# A nanobody against a Streptomycetaceae recombinase family protein

The target is a recombinase family protein from Streptomycetaceae, possibly a single domain of it.

Target sequence: MTTRPLAFIYDRHATEDTTVLEMRLKACAKYVSAQGWGFGGWWVDKGDDALTDDRRPAFDILLHTLQATSADHPRVCLVHDFERLSRDDQARRIFTRRILLTGGWGETTRGETTKPGDNKRGLLTTPRAGA

Starting nanobody, numbered sequentially along the chain: QVQLVESGGGLVQAGGSLRLSCAASGLTFSNYIMGWFRQAPGKEREFVAAINWTGVTLYADSVKGRFTISRDNSKNTQYLQMNSLKPEDTAVYYCAAQKPGVGSEGDFPDYWGQGTQVTVSS

Co-folded model of the target and the binder:
Amino acid sequence: MTTRPLAFIYDRHATEDTTVLEMRLKACAKYVSAQGWGFGGWWVDKGDDALTDDRRPAFDILLHTLQATSADHPRVCLVHDFERLSRDDQARRIFTRRILLTGGWGETTRGETTKPGDNKRGLLTTPRAGA
Amino acid sequence: QVQLVESGGGLVQAGGSLRLSCAASGLTFSNYIMGWFRQAPGKEREFVAAINWTGVTLYADSVKGRFTISRDNSKNTQYLQMNSLKPEDTAVYYCAAQKPGVGSEGDFPDYWGQGTQVTVSS
């Protein structure tokens, strides 16, 4: 409670019709609000940048921002689902590892996390203090 | 070059309403994420509300249902309608903006206004 997570919402979207993107960003916003988290922005890779696994400028800057954010604030990359990172299993594992290396973690609007063996979450017999 | 200028702050009785405005210049307003943060004396600056380029909004739990953020792209202005104000809402309110798809290293939001004081008396 005293050190609430800061949520950085990530998505990618290749087409001109933003209806599905809007629905996913709204779900993420509702999740942040329901968790009582702080807000670290919306970060979206668009068009061609959304179509490949090797060119994600918004994601790259999001990771840099996560690493630069004070360790006093837990930092979460929030996505609607982990396919927002990539549909390819190998690439998705690489992206989640990159998030973890910043000191943050990935989380979905269903509460799934990338934290190994711990979330706030219900993975421990006693919750780690807001960490 | 980018300027965000807040207005509409002031003194109001508990239960009352205020509407804050933030006029933006030096940016392509319709593409930006706009938001409000606030800072009470002796406390960290905290998130209040945001609205993105598609019109999706997000609110801090403490203001949900009482505050409404909106934007008027034709006037390069965003607004924060604050209803049912409480003494706990007393703070300096800051307009904020984030570039679409690319943020500043280490800081969010990318740009800040100078702030406007809101004081809610009991």

All structures and binding effects described here are computed predictions rather than measurements.

## 1. L58→H + G101→A

Consider L58→H + G101→A, which worsens predicted binding sharply. In the starting template, L58 of CDR2 lies against a hydrophobic patch formed by target A29, V32, F39 and W42, while G101 of CDR3 grazes target V44 and A58. The mutant cannot be placed reliably on the target. Histidine may fit the patch poorly, or alanine may restrict the loop, but the two effects cannot be separated.

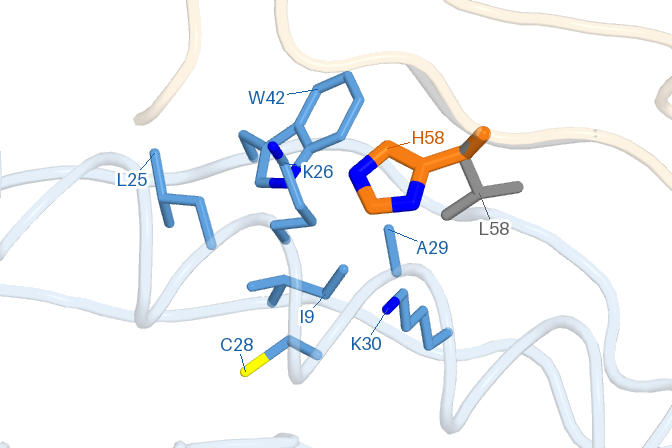
L58→H, laid onto the earlier pose near target L25, A29 and W42, with the old side chain gray, the new one orange and target residues blue. Only one of the repeated predictions is pictured each time, with dashes for its possible hydrogen bonds; the text counts only contacts that most of the models share.

## 2. S104→V

Following S104→V, predicted binding is essentially unaltered. The CDR3 serine only brushes target T65, and valine makes no lasting contact. In this pose a hydrophobic side chain apparently has nothing to cover, and the template keeps serine.

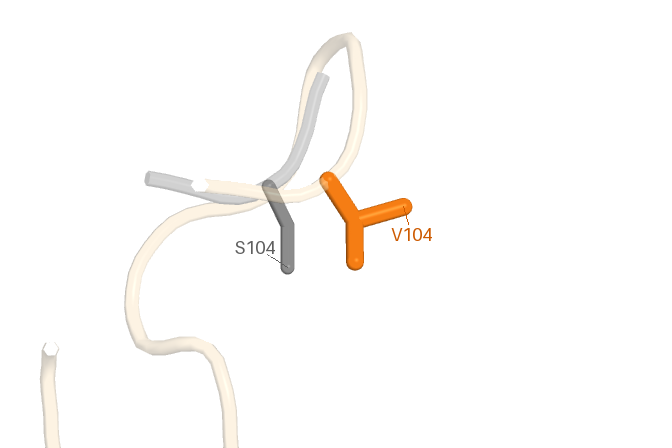
S104→V, with no target residue near enough to be drawn.

## 3. P100→D

Carrying P100→D, the binder forms a modelled interaction that roughly matches the template's. The CDR3 proline makes a glancing contact with target K46, whose positive charge draws aspartate into a salt bridge. However, binder Q98 loses its hydrogen bond to the backbone of target W42. Gain and loss may cancel, and the template is unchanged.

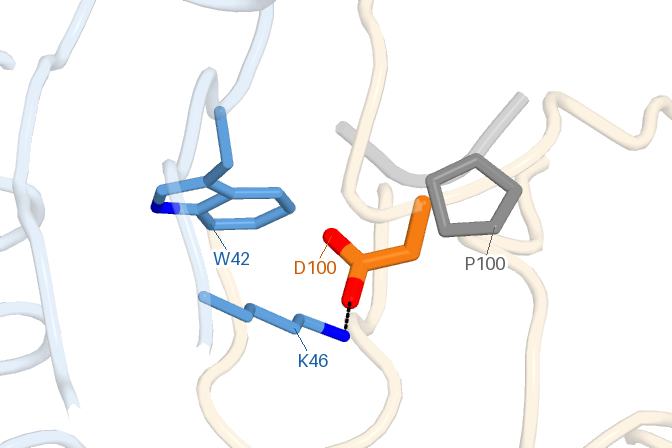
P100→D beside target W42 and K46.

## 4. P100→D + V102→F

In this model, P100→D + V102→F appears to leave the binder better at binding, and the mutant becomes the template. The pose shifts. D100 now rests against target W43, while position 102 gives up target I61 and only skims F39 and G41. Binder G101 and S104 form backbone-to-backbone hydrogen bonds with target W42 and F39, respectively, and V56 reaches target L25. The Q98 hydrogen bond and some packing by binder A50 and F108 are lost.

Since P100→D alone is neutral, the gain seems to need phenylalanine, alone or with aspartate. Its effect is probably indirect, resettling CDR3 along the target's strand and the loop before it.

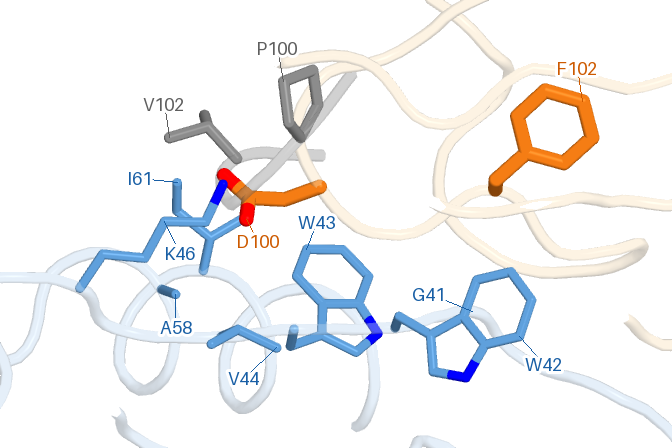
P100→D + V102→F among target G41, W42, W43, K46 and I61.

## 5. N52→A + W53→F

Think of N52→A + W53→F as a large downgrade to predicted binding. In the template's CDR2, N52 sits against target W42, and W53 covers V44 and K46 on the same strand. No dependable pose emerges for the mutant. Both replacements shrink a side chain and remove a hydrogen-bonding group, so either could undermine the fit.

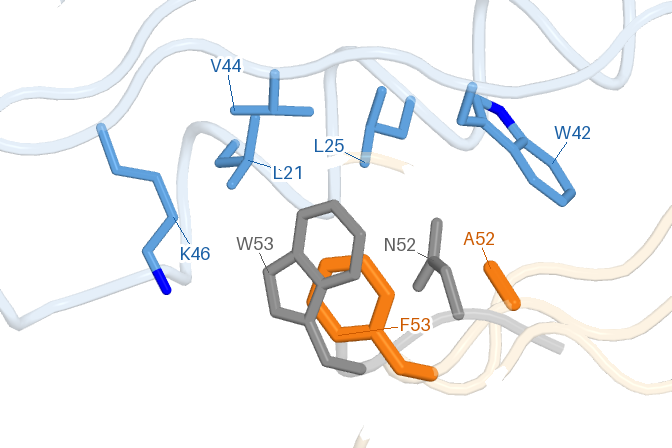
N52→A + W53→F near target W42, V44 and K46.

## 6. G101→V + G106→T

Consider G101→V + G106→T, which greatly weakens predicted binding. Binder G101 pairs its backbone with that of target W42, whereas G106 has no persistent contact. The mutant's position on the target is uncertain. Glycine allows bends and close approaches that β-branched residues resist, so either replacement could disturb the shape of CDR3.

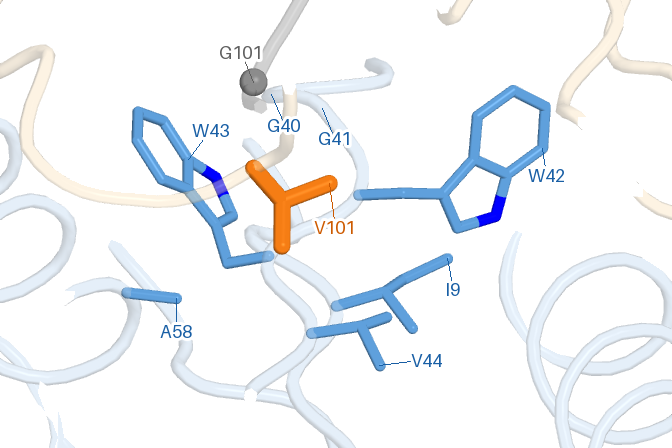
G101→V, laid onto the earlier pose near target G41, W42, W43 and V44.

## 7. T54→S

Following T54→S, predicted binding is much reduced. The CDR2 threonine contacts L21 and E22 on a target helix, but serine retains only E22. Binder W53 gains contacts with that helix, while the G101 backbone bond, the contact of D100 with target W43 and a hydrogen bond from framework K64 to target S33 disappear. Threonine's methyl group plausibly helps seat CDR2, with effects reaching across the interface.

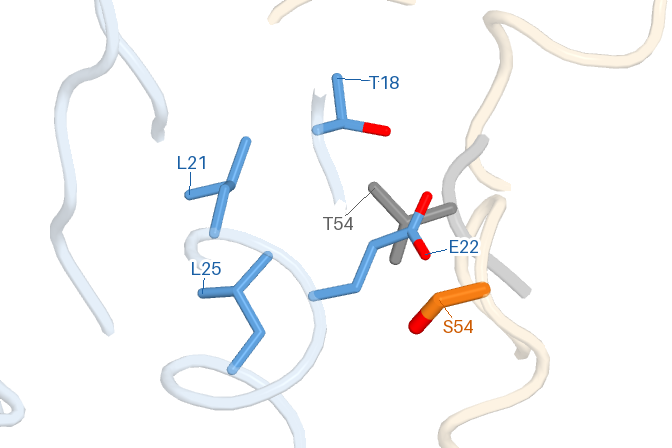
T54→S beside target L21, E22 and L25.

## 8. L58→Q + S104→V

Carrying L58→Q + S104→V, the binder is predicted to interact more strongly than the template, and both replacements are carried forward. Glutamine keeps leucine's contacts with target F39 and W42 but leaves A29 and V32. Its flexible chain may lie against the rings while keeping its amide solvated.

V104 now nestles against target F39 and G40, and its backbone bond moves from F39 to G40. The backbone bond to target W42 likewise passes from binder G101 to F102, so CDR3 appears to slip by a residue. The K64 hydrogen bond and the D100 contact with target W43 are lost. This mutant alone cannot apportion the gain.

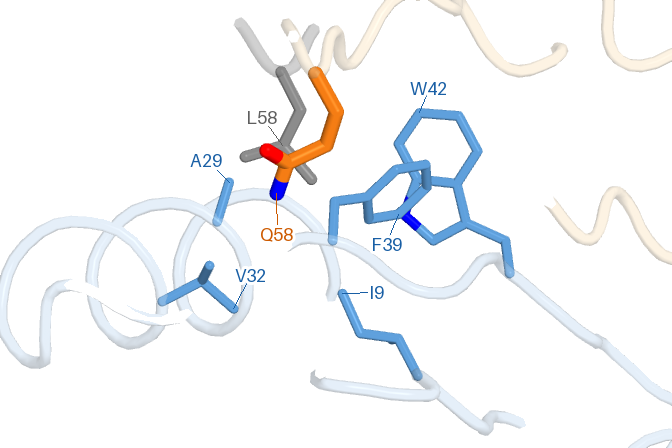
L58→Q beside target A29, V32, F39 and W42.

## 9. G103→E

In this model, G103→E appears to leave the binder worse at binding. The CDR3 glycine lightly touches target G40, G41 and W43. Glutamate leans on W43 and hydrogen-bonds to target T65, but binder D107 loses its own bond to T65. The new bond thus replaces an old one, perhaps at the cost of partly burying a charge and stiffening the loop. Glycine stays.

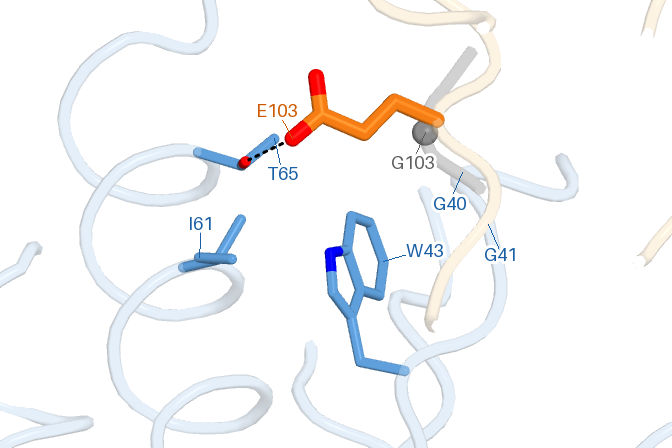
G103→E near target G40, G41, W43 and T65.

## 10. I33→S

Think of I33→S as an upgrade to predicted binding, and the mutant as the new template. The CDR1 isoleucine presses against target W42, which serine hardly reaches. Binder F102 now settles against that tryptophan, and D100 contacts target K46 and forms a salt bridge with it. Binder W53 loses K46, and D107 loses its bond to target T65. The smaller side chain probably makes room for CDR3 to fit more closely, so giving up a direct contact can benefit its neighbours.

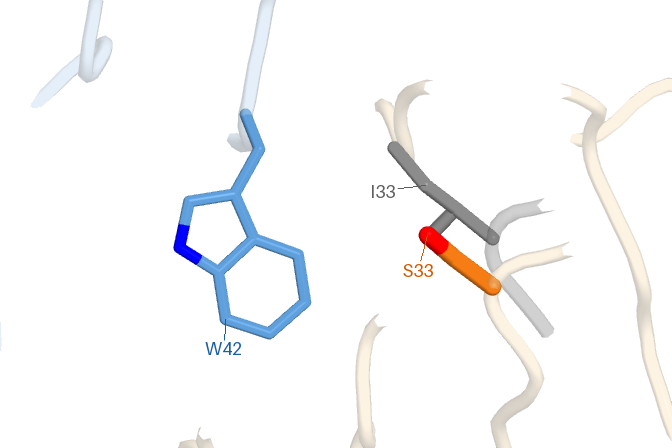
I33→S beside target W42.

## 11. F102→M

Consider F102→M, which tends to leave predicted binding alone. Methionine preserves the backbone bond to target W42 but loses phenylalanine's packing against it, while binder F108 gains target W43. The ring appears dispensable here, provided the backbone pairing survives. The template retains phenylalanine.

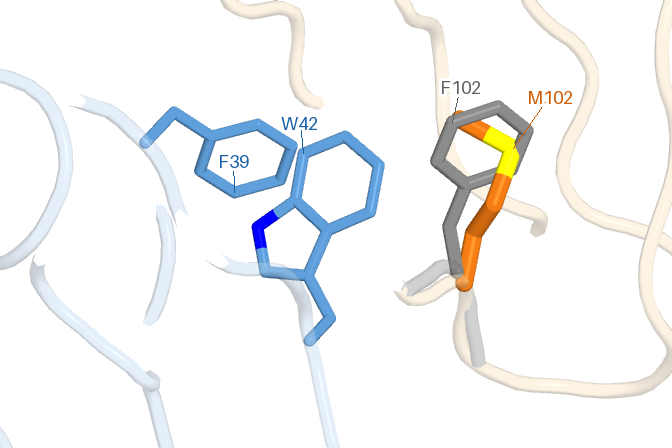
F102→M near target F39 and W42.

## 12. A50→M + W53→I

Following A50→M + W53→I, predicted binding falls steeply. In the template's CDR2, A50 abuts target W42 and W53 lies on target V44. The mutant has no trustworthy binding pose. Methionine may crowd W42, or isoleucine may fail to replace the broad indole surface, and neither is tested alone.

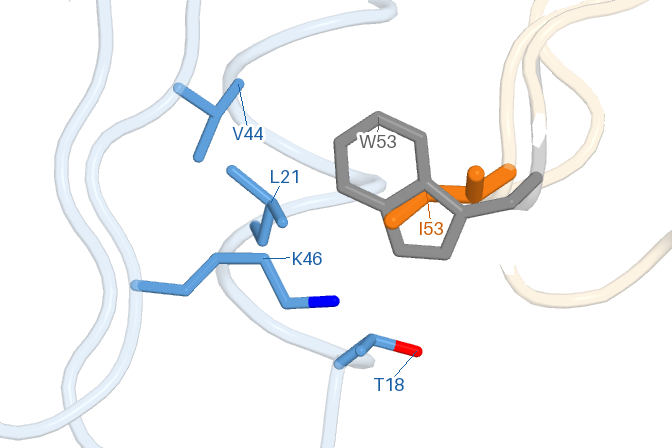
W53→I, laid onto the earlier pose near target L21, V44 and K46.

## 13. S33→T + N52→D

Carrying S33→T + N52→D, the binder forms a far weaker modelled interaction than the template. Both original residues face target W42, the serine only loosely. The mutant docks differently: T33 grazes target M23 and H80, while D52 lies against M23 and hydrogen-bonds to H80. Extra bulk or a negative charge beside W42 may disfavor the former pose, and the new contacts do not compensate.

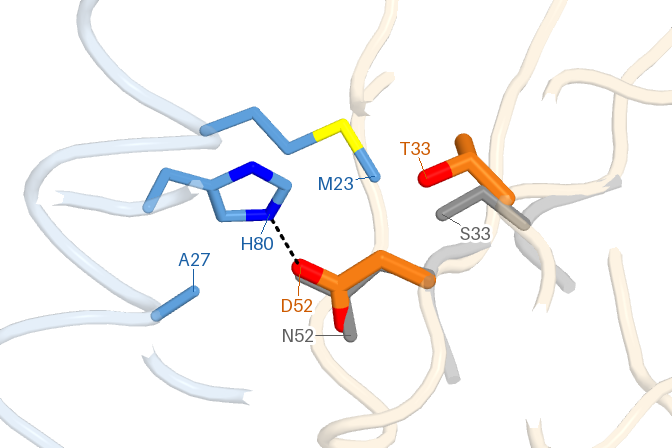
S33→T + N52→D, with the old binder laid onto the new pose, near target M23, A27 and H80.

## 14. A50→V + F102→Q

In this model, A50→V + F102→Q appears to leave the binder much worse at binding. Valine adds target F39 to alanine's contact with W42, and binder W53 and V56 gain target K46 and W42, respectively. However, Q102 only skims target W42, W43 and A58, without phenylalanine's packing or backbone bond. Binder V104 also loses its hold on target F39 and G40, including its backbone bond. The release of CDR3 probably explains the decline, though either replacement could trigger it.

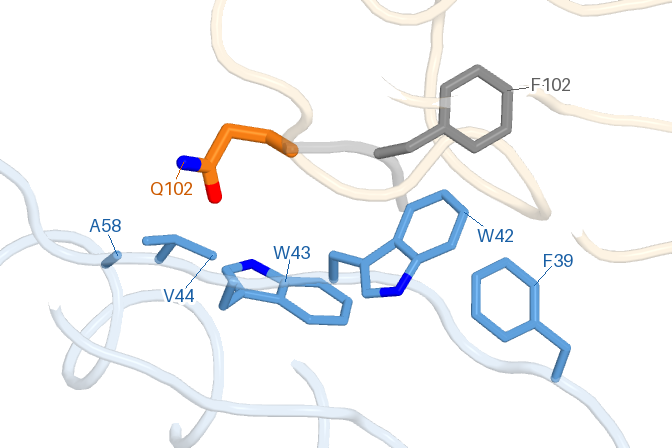
F102→Q near target W42, W43 and A58.

## 15. V56→W + E105→V

Think of V56→W + E105→V as a major downgrade to predicted binding. V56 in CDR2 fits against target E22, L25 and K26; tryptophan keeps L25 but turns toward A29 and W42. E105 in CDR3 brushes target L6, T65 and T69, whereas valine contacts target F8.

Binder S33 gains a hydrogen bond to target W42, D100 gains a backbone bond to target V44, and W53 takes over the packing against target K46 from D100. These contacts do not readily explain so large a loss, although tryptophan may be too bulky for the helix face.

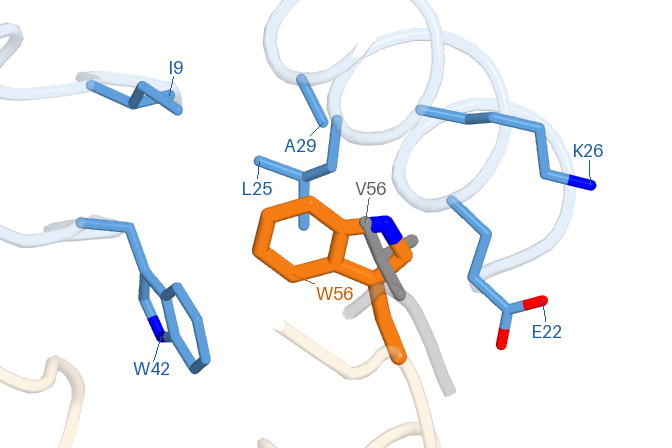
V56→W among target E22, L25, K26, A29 and W42.

## 16. V104→S

Consider V104→S, which leaves predicted binding about the same. Serine loses valine's packing against target F39 and G40, but keeps the backbone bond to G40 and adds a hydrogen bond to the backbone of F39. Binder E105 also gains target L6. The template keeps valine, although this reversal suggests that the gain in mutant 8 may owe more to L58→Q.

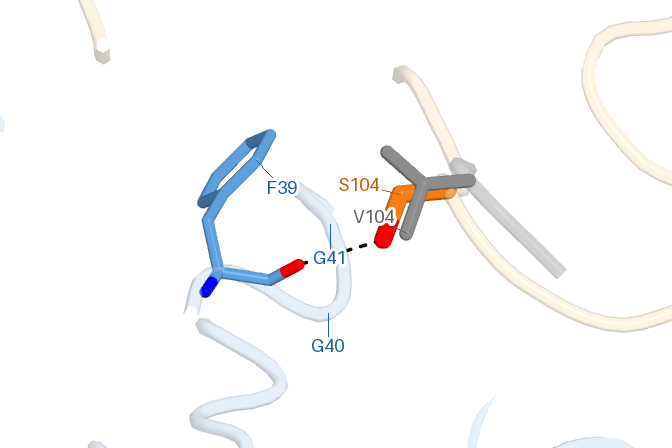
V104→S beside target F39, G40 and G41.

## What the target wants from a binder

The best design is mutant 10, which carries I33→S + L58→Q + P100→D + V102→F + S104→V. Its predicted binding is far better than that of the starting nanobody, and its interface is modelled with confidence.

Final sequence: QVQLVESGGGLVQAGGSLRLSCAASGLTFSNYSMGWFRQAPGKEREFVAAINWTGVTQYADSVKGRFTISRDNSKNTQYLQMNSLKPEDTAVYYCAAQKDGFGVEGDFPDYWGQGTQVTVSS

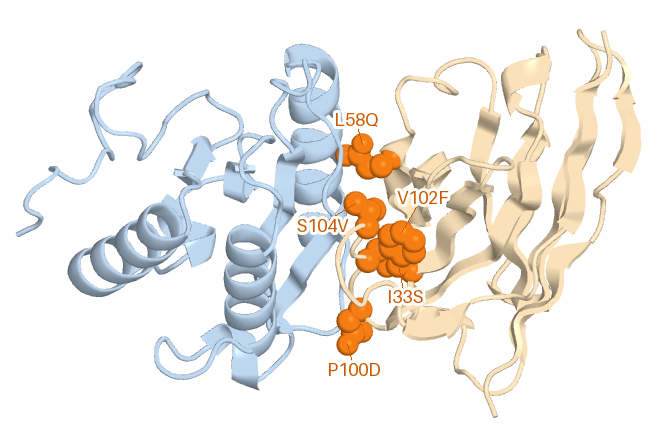
The final complex, with the target pale blue, the binder pale orange and the side chains that differ from the start as orange spheres.

The predictions favor a close fit around target W42 and F39. Binder A50, N52, Q58 and F102 surround W42, while F47, Q58 and V104 meet F39. A small serine at binder position 33 does better than isoleucine. They also favor CDR3 backbone pairing, from position 102 to target W42 and from position 104 to target G40. Phenylalanine or methionine serves at 102, and valine or serine at 104.

Around this centre, binder T54 and V56 place compact, branched side chains on the target helix spanning L21 to K26, W53 covers target V44, and F108 meets target I61. Aspartate at 100 complements target K46, although it brings no gain alone on the starting design. The framework adds a salt bridge from D61 to target R4 and a hydrogen bond from K64 to target S33.

The clearest replacements to avoid in the binder are T54→S and G103→E. Mutants that enlarge A50 or V56, or replace N52, W53 or G101, also fare much worse in the predictions, though always with a second replacement that may share the blame. Overall, the predictions favor preserving the fit of CDR2 and the backbone pairing of CDR3 over adding bulk to gain contacts.